Target: HIT domain-containing protein.

Target sequence: MTDCIFCKIANGEVPAVKIWENKDFFASLDINPMNPGHTLVIPKKHNDYLFDLSDREYVELMLHAKFIAKKLKEKLNPKRIGMIVEGFAVPHVHIHLIPLNHGEELNFSRAKPASPEELNKMKEKIKK

Starting minibinder: MTPEEFARLVLRMMRKQKNYAVIKTLGGYALFYLGMMPKDSETRKKLMEEIKDLMKELEKYRNQ

This is the structural model for those sequences.
């Protein structure tokens, strides 16, 4: 879809701070993190609604989300990784993975813009 | 695509939207990408202002 920002990121037209990528999926740091390390796991194929995915696509996405969540937990050492699916702001399937130390932190009203420098520092922390 | 080219694309895309969550997200990505340009760039400053002004103009869609 030519007007979808995640499609443009997937095909390399627009850069993102990607922490992981394979043929069909990528993980990118959210530019408006709810907490440090807030990550999106995104299929490259455009679908608007998570539950319209085929069973195979759905399972693959969830396994990748688990893989990324384990990496975030290991590298950032939060108490938990929270998971949200919502989709109103970008109509392209994506899973939010948010490092959490308290339950009240899981709130989109806490999201604030991060600079490219801040996200690049976070990427280095996650990849080390 | 350069940050300038993307910001100009986003300005066109925002005008086609009636969903403020989408508008705000598009603007956010444009501002982020423009943030990679030198701070003293006049093009960066001008385009950031245009994105922010358009976001303010389109706030009428916030309640949808």
């Amino acid at each position: 879809m030519t007007d979808c920002i995640f499609c443009k990121i997937a095909n390399g037209e627009v850069p993102a701070v990607k922490i992981w990528e394979n043929k069909d999926f990528f993980a990118s740091l959210d530019i408006n993190p709810m907490n440090p390390g807030h990550t999106l796991v995104i299929p490259k194929k455009h679908n608007d609604y998570l539950f319209d995915l085929s069973d195979r696509e759905y399972v693959e996405l969830m396994l990748h989300a688990k893989f990324i969540a384990k990496k975030l937990k290991e590298k950032l050492n939060p108490k938990r990784i929270g998971m949200i699916v919502e989709g109103f702001a970008v109509p392209h399937v994506h899973i939010h993975l948010i490092p959490l130390n308290h339950g009240e932190e899981l709130n989109f009203s806490r999201a604030k813009p991060a600079s490219p420098e801040e996200l690049n520092k976070m990427k280095e922390k996650i990849k080390k | 695509m350069t940050p300038e080219e993307f910001a100009r694309l986003v300005l066109r895309m925002m005008r086609k939207q009636k969903n403020y969550a989408v508008i705000k997200t598009l603007g956010g990505y444009a501002l982020f990408y423009l943030g990679m340009m030198p701070k003293d760039s006049e093009t960066r400053k001008k385009l950031m202002e245009e994105i922010k002004d358009l976001m303010k103009e389109l706030e009428k869609y916030r309640n949808q």

All structures and binding outcomes here are computed predictions, not experimental measurements.

## Mutant 1: N19K+F32Y

With N19K+F32Y, the modelled interface deteriorates. Phe32, in the binder's second helix, lies against target Val17, Ile31, Ser115, Pro116 and Leu119. Tyrosine shifts toward Pro15 and Ala16 and leaves Ile31, Ser115 and Leu119, perhaps because its hydroxyl suits this largely nonpolar patch poorly. In the binder's loop, Lys19 loses a faint contact with target Phe88, so either mutation could be responsible. Gains elsewhere, including a salt bridge from binder Lys39 to target Glu117, do not compensate, and the starting design remains the incumbent.

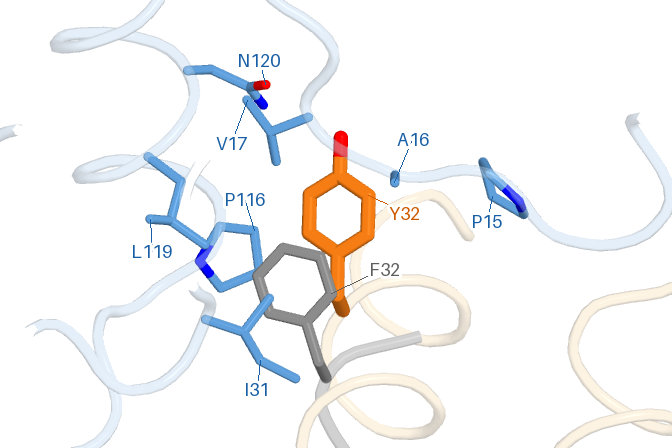
F32Y near target Pro15, Val17, Ile31 and Pro116, with the old side chain gray, the new one orange and target residues blue. Here and below, any dashes link polar atoms that lie close in one sampled model; the text follows the consensus of the predictions, so the two can differ.

## Mutant 2: G28L

G28L is predicted to bind more tightly and becomes the incumbent. Lacking a side chain, Gly28 in the second helix only grazes target Ile31, whereas leucine reaches Asn32 and Pro113. The gain probably comes from covering more target surface, and leucine's greater preference for helices may also help.

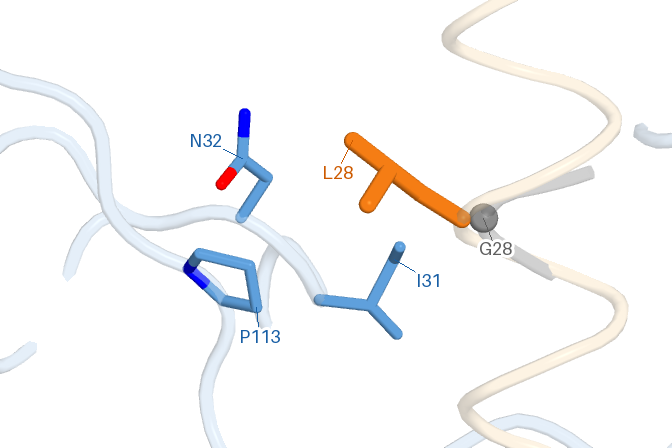
G28L beside target Ile31, Asn32 and Pro113.

## Mutant 3: Y29N+M36R

Y29N+M36R makes the modelled interface deteriorate sharply. In the incumbent's second helix, Tyr29 rests on target Ile5, Phe6 and Ile31, and Met36 on Pro15 and Pro116. The mutant cannot be placed reliably, so its contacts are unknown. A small amide and a charged side chain both seem poor matches for these nonpolar surfaces.

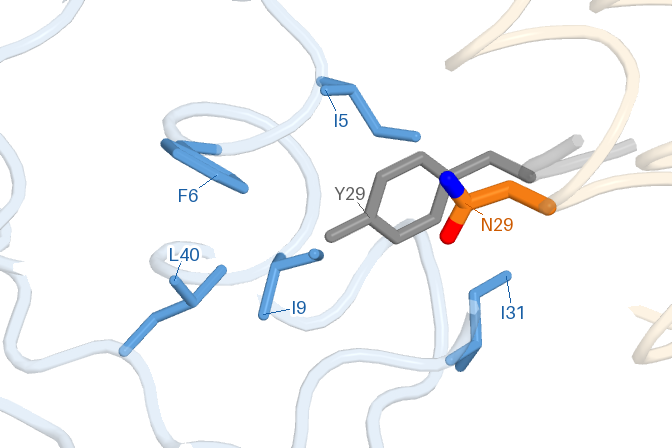
Y29N with target Ile5, Phe6, Ile9 and Ile31.

## Mutant 4: N19Q+L28Y

Weaker binding is predicted for N19Q+L28Y. Binder position 19 brushes target Phe88 with either amide. The clearer change is at 28, where leucine's packing against target Asn32 and Pro113 gives way to glancing contact with Ile31 and Asn32. The rigid ring may be unable to settle where the branched side chain does.

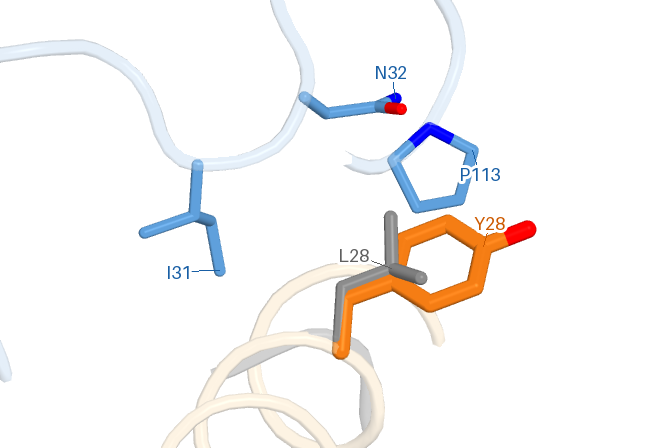
L28Y next to target Ile31, Asn32 and Pro113.

## Mutant 5: A21G+Y29F

The modelled interface deteriorates with A21G+Y29F. Removing the methyl group of binder Ala21 loosens its contact with target Ala89, and glycine may also destabilize the second helix. Phe29 still meets target Ile5, Phe6 and Ile31, though a cost from losing the tyrosine hydroxyl cannot be excluded.

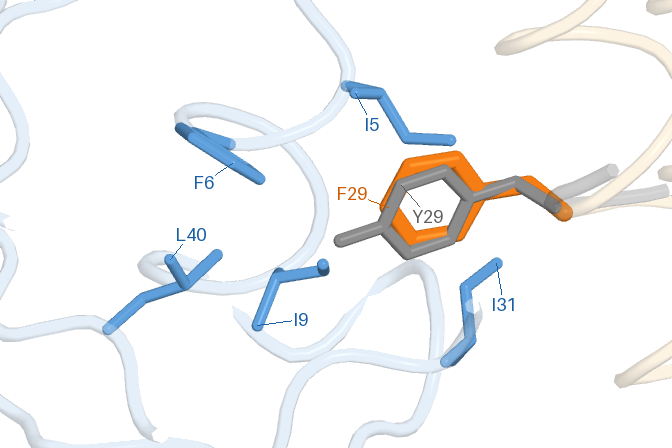
Y29F among target Ile5, Phe6, Ile9 and Ile31.

## Mutant 6: V22W+Y29I

V22W+Y29I is predicted to bind far more weakly. The incumbent's Val22 sits against target Ala89, and its Tyr29 against Ile5, Phe6 and Ile31, but no dependable arrangement emerges for the mutant. Tryptophan may crowd the target loop around Ala89, while isoleucine lacks the reach of the tyrosine ring.

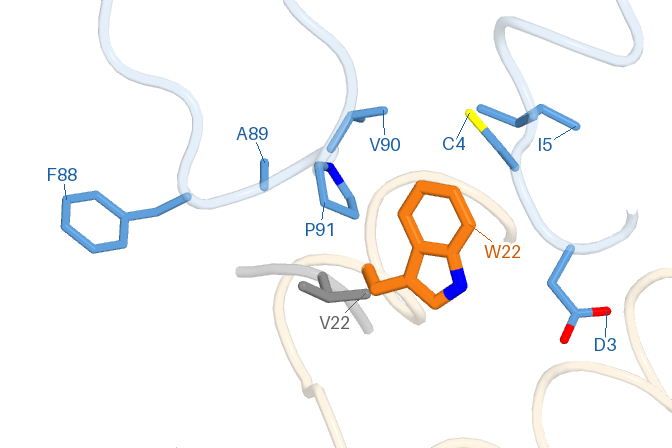
V22W near target Phe88, Ala89, Val90 and Pro91.

## Mutant 7: V22D+Y29L

For V22D+Y29L, the modelled interface deteriorates greatly. The binder's placement is too uncertain to show what replaces the packing of Val22 and Tyr29. Aspartate would bring a charge next to nonpolar target Ala89, and leucine would offer Ile5, Phe6 and Ile31 less surface than tyrosine does. Either could contribute.

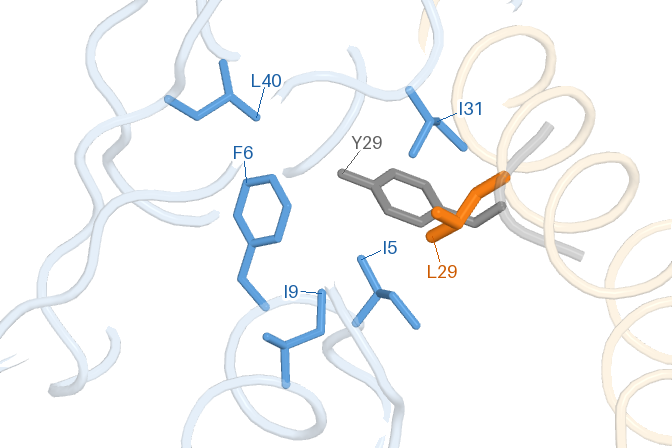
Y29L with target Ile5, Phe6, Ile9 and Ile31.

## Mutant 8: F32R+Y33K

Much weaker binding is predicted for F32R+Y33K. Binder Phe32 covers the target patch around Val17, Ile31 and Leu119, while its neighbour Tyr33 lies on target Val14 and Pro15. With both rings replaced by flexible, positively charged side chains, no convincing complex is found, plausibly because so much hydrophobic packing goes at once.

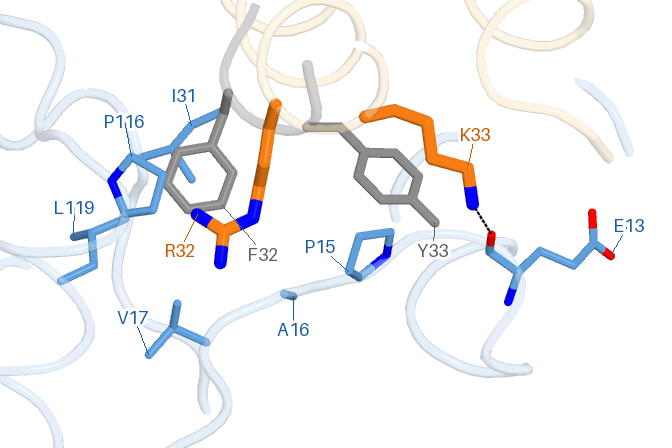
F32R+Y33K with target Pro15, Val17, Ile31, Pro116 and Leu119.

## Mutant 9: N19D+Y33E

N19D+Y33E causes a large deterioration in the modelled interface. The contacts alone do not explain it: binder Asp19 still skims target Phe88, and Glu33 still meets target Val14 and Pro15. One possibility is that a carboxylate pays heavily for shedding water on a surface that suits an aromatic ring.

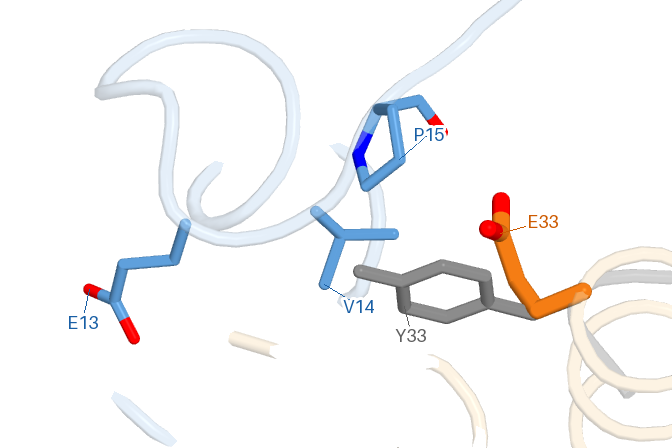
Y33E beside target Glu13, Val14 and Pro15.

## Mutant 10: F6A+K16R

With F6A+K16R, the modelled interface improves, and both mutations join G28L in the incumbent. They lie in the binder's first helix. Where Lys16 has no lasting partner, Arg16 forms a salt bridge with target Asp3. Ala6 keeps the contact with target Val14 but gives up Ile5, and binder Met13 now spreads onto target Cys4, Ile5 and Lys8. A backbone hydrogen bond between binder Met1 and target Glu13 is lost. Removing the bulky ring may let the helix settle differently, but its share cannot be separated from that of the arginine.

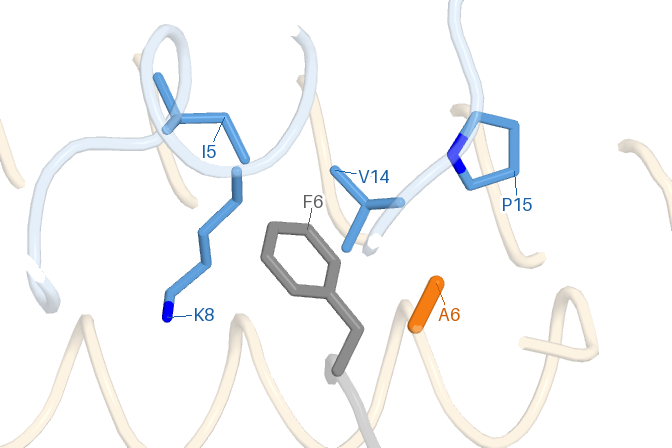
F6A near target Ile5, Lys8 and Val14.

## Mutant 11: M13R

M13R is predicted to bind more weakly. Met13, in the first helix, lies across target Asp3, Cys4, Ile5 and Lys8. Arginine makes a salt bridge with Asp3 but loses the rest of that packing and brings its positive charge close to Lys8. The new ion pair apparently cannot offset the lost packing and likely repulsion.

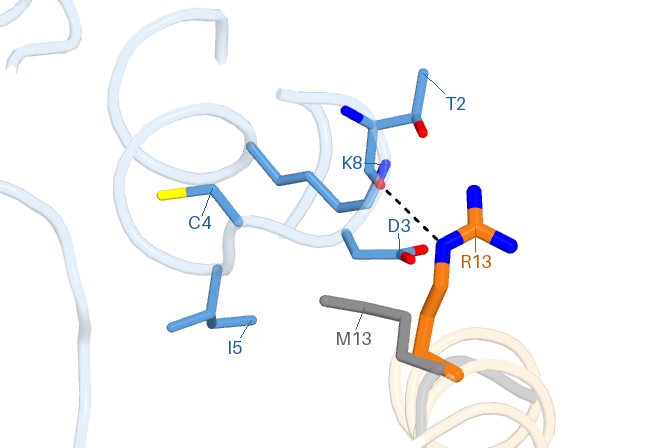
M13R against target Asp3, Cys4, Ile5 and Lys8.

## Mutant 12: R16E+F32P

The modelled interface deteriorates severely with R16E+F32P. No trustworthy complex results, and both mutations are plausible causes. Glutamate at binder position 16 would repel target Asp3, the arginine's partner. Proline at 32 removes the ring from the target's Val17 and Leu119 patch and probably distorts the second helix.

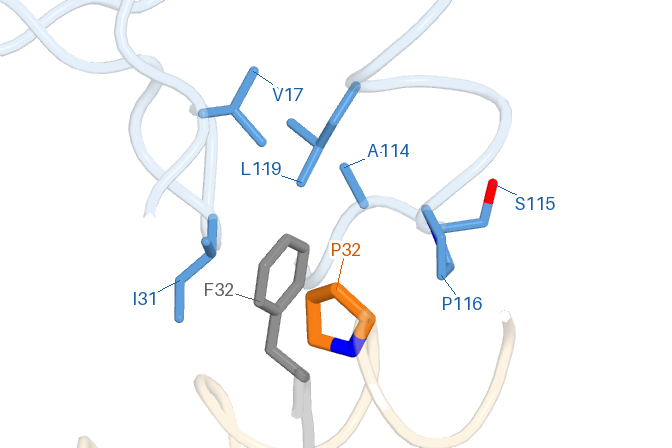
F32P with target Val17, Ile31, Pro116 and Leu119.

## Mutant 13: Q17S+A21R

Q17S+A21R leaves predicted binding about the same, and the incumbent stays. Binder Arg21 keeps alanine's contact with target Ala89, adds Phe88 and forms a salt bridge with Glu86. In the binder's loop, Ser17 loses a slight contact with target Asp3. The effects may cancel, or the new salt bridge may be worth little in competition with water.

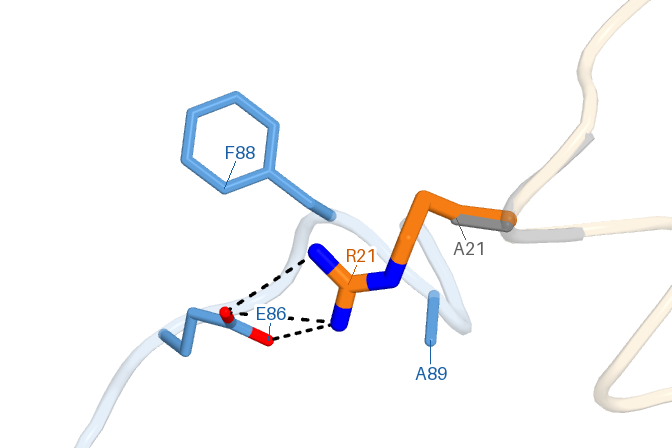
A21R beside target Glu86, Phe88 and Ala89.

## Mutant 14: A21S+V22L

The modelled interface holds level with A21S+V22L, and neither mutation is kept. Binder Ser21 meets target Ala89 as alanine does. Leu22 lies against target Ala89, Val90 and Pro91, a loop that Val22 only skims in this incumbent, and binder Gln17 gains a hydrogen bond to target Asp3. There seems to be room for leucine, but the extra contacts bring no net benefit.

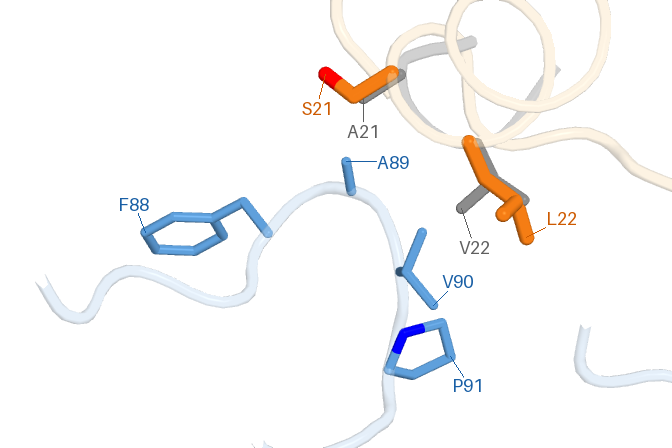
A21S+V22L along target Phe88, Ala89, Val90 and Pro91.

## Mutant 15: Y29I+G35S

Y29I+G35S is expected to bind more weakly. Binder Ile29 retains target Ile5 and Ile31 but misses Phe6 and Ile9, which tyrosine reaches. Farther along the helix, Ser35 rests on target Pro116 more fully than glycine does. Binder Leu28 and Phe32 also lose target Asn32 and Ser115, respectively. Incomplete filling at 29 is a likely cause. The milder outcome than for V22W+Y29I suggests that Trp22 adds to the loss there, although the backgrounds differ.

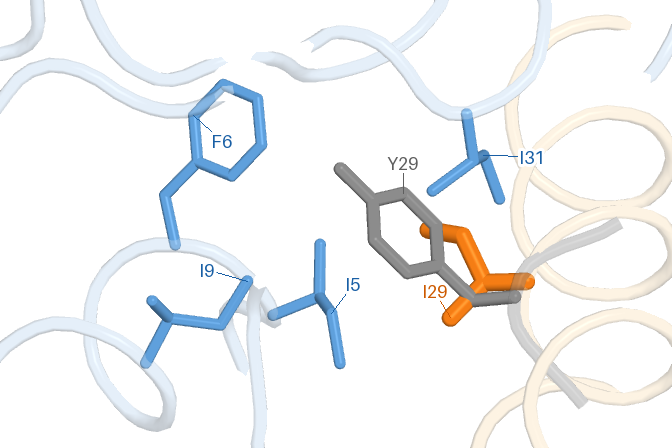
Y29I among target Ile5, Phe6, Ile9 and Ile31.

## Mutant 16: M1Q+G27A

Tighter binding is predicted for M1Q+G27A, which becomes the incumbent. Direct contacts explain little: the binder's first residue meets target Glu13 either way, and position 27 has no persistent target contact before or after. Elsewhere, binder Leu9 gains target Val14 and binder Val22 gains Pro91, while binder Ala21 leaves Ala89. Alanine in place of glycine may steady the second helix, but neither mutation is tested alone.

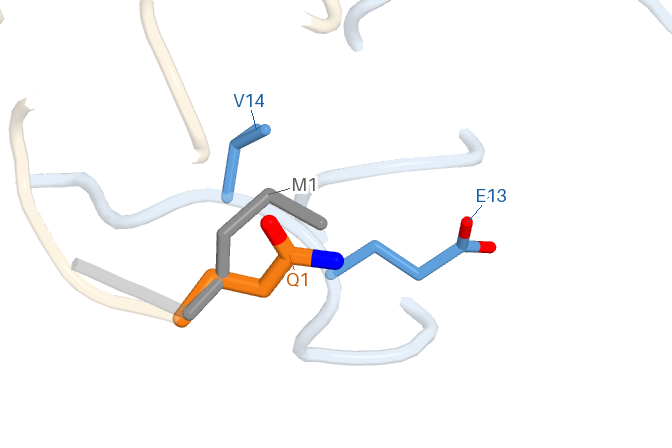
M1Q next to target Glu13 and Val14.

## Mutant 17: R16W+L28F

R16W+L28F makes the modelled interface deteriorate. Binder Trp16 gives up the salt bridge with target Asp3 and finds no stable replacement. Phe28 trades target Asn32 for Pro113, and binder Leu9 comes off target Val14. The lost charge pair is a reasonable explanation, though the result also fits the earlier suggestion that rings suit position 28 poorly.

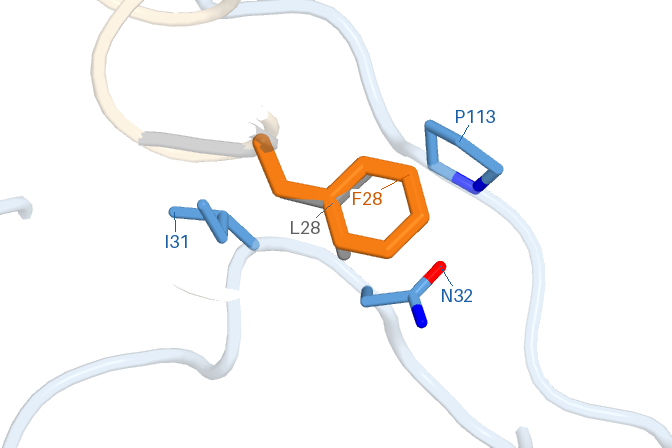
L28F beside target Ile31, Asn32 and Pro113.

## Mutant 18: M13Y+T25F

With M13Y+T25F, the binder is predicted to bind more weakly. Its Tyr13 keeps target Asp3, Cys4 and Lys8 but loses Ile5. In the second helix, Phe25 adds target Phe6 and Ala89 to threonine's contact with Val90. However, binder Leu9, Val22 and Phe32 lose target Val14, Pro91 and Val17, respectively, suggesting that the added bulk disturbs the fit of both helices.

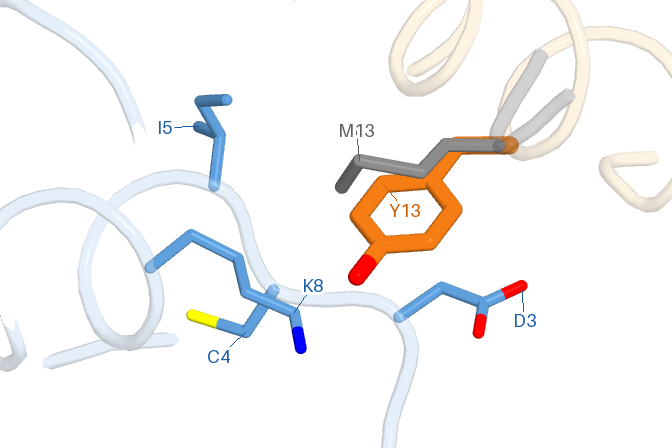
M13Y against target Asp3, Cys4, Ile5 and Lys8.

## Mutant 19: V10F+N19T

The modelled interface deteriorates with V10F+N19T. Val10, in the first helix, hardly reaches target Ile5, whereas phenylalanine lies on both Ile5 and Val14. The ring may displace its neighbours, since binder Leu9 loses target Val14 and binder Met13 loses Cys4 and Ile5. Thr19 also drops the binder loop's marginal contact with target Phe88.

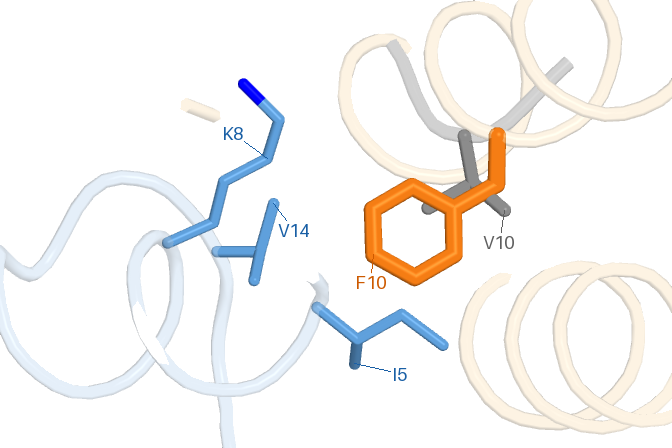
V10F near target Ile5, Lys8 and Val14.

## The final design

The best design overall is mutant 16, which carries M1Q+F6A+K16R+G27A+G28L. It is predicted to bind far more tightly than the starting design, and its interface is modelled with confidence.

Final sequence: QTPEEAARLVLRMMRRQKNYAVIKTLALYALFYLGMMPKDSETRKKLMEEIKDLMKELEKYRNQ

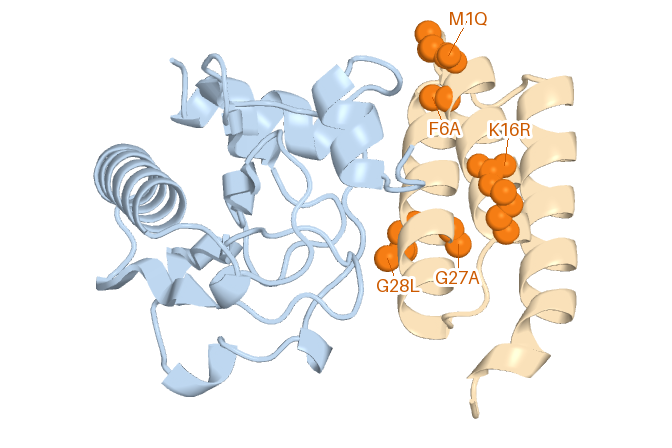
The final complex, with the target pale blue, the binder pale orange and the side chains that differ from the start as orange spheres.

## What the target wants

The predictions favor an aromatic core on the binder's second helix: Tyr29 on target Ile5, Ile9 and Ile31, Phe32 on the patch around Val17, Ile31, Pro116 and Leu119, and Tyr33 on Val14 and Pro15, with a hydrogen bond to the Pro15 backbone. Every mutant that alters these rings is predicted to bind more weakly, although each carries two mutations.

Around that core, side chains of moderate size are favored. Binder Leu28, against target Asn32, is the only gain traced to a single mutation. Val22 and Thr25 meet target Pro91 and Val90, and Met36 covers target Pro15 and Pro116. On the first helix, the predictions favor Leu9 on target Lys8 and Val14, a flexible, uncharged Met13 across target Asp3, Cys4, Ile5 and Lys8, and a small Ala6 combined with Arg16, which pairs with target Asp3. Binder Gln1 and Ala27 help as a pair, possibly through helix stability.

The predictions argue against charges facing the nonpolar patches, arginine at binder position 13 near target Lys8, and proline within the second helix. Mutants with new aromatic rings at binder positions 10, 13, 16, 22, 25 or 28 also fare worse, always with another mutation present. Extra contacts and salt bridges do not reliably improve the modelled interface, especially when they cost existing packing.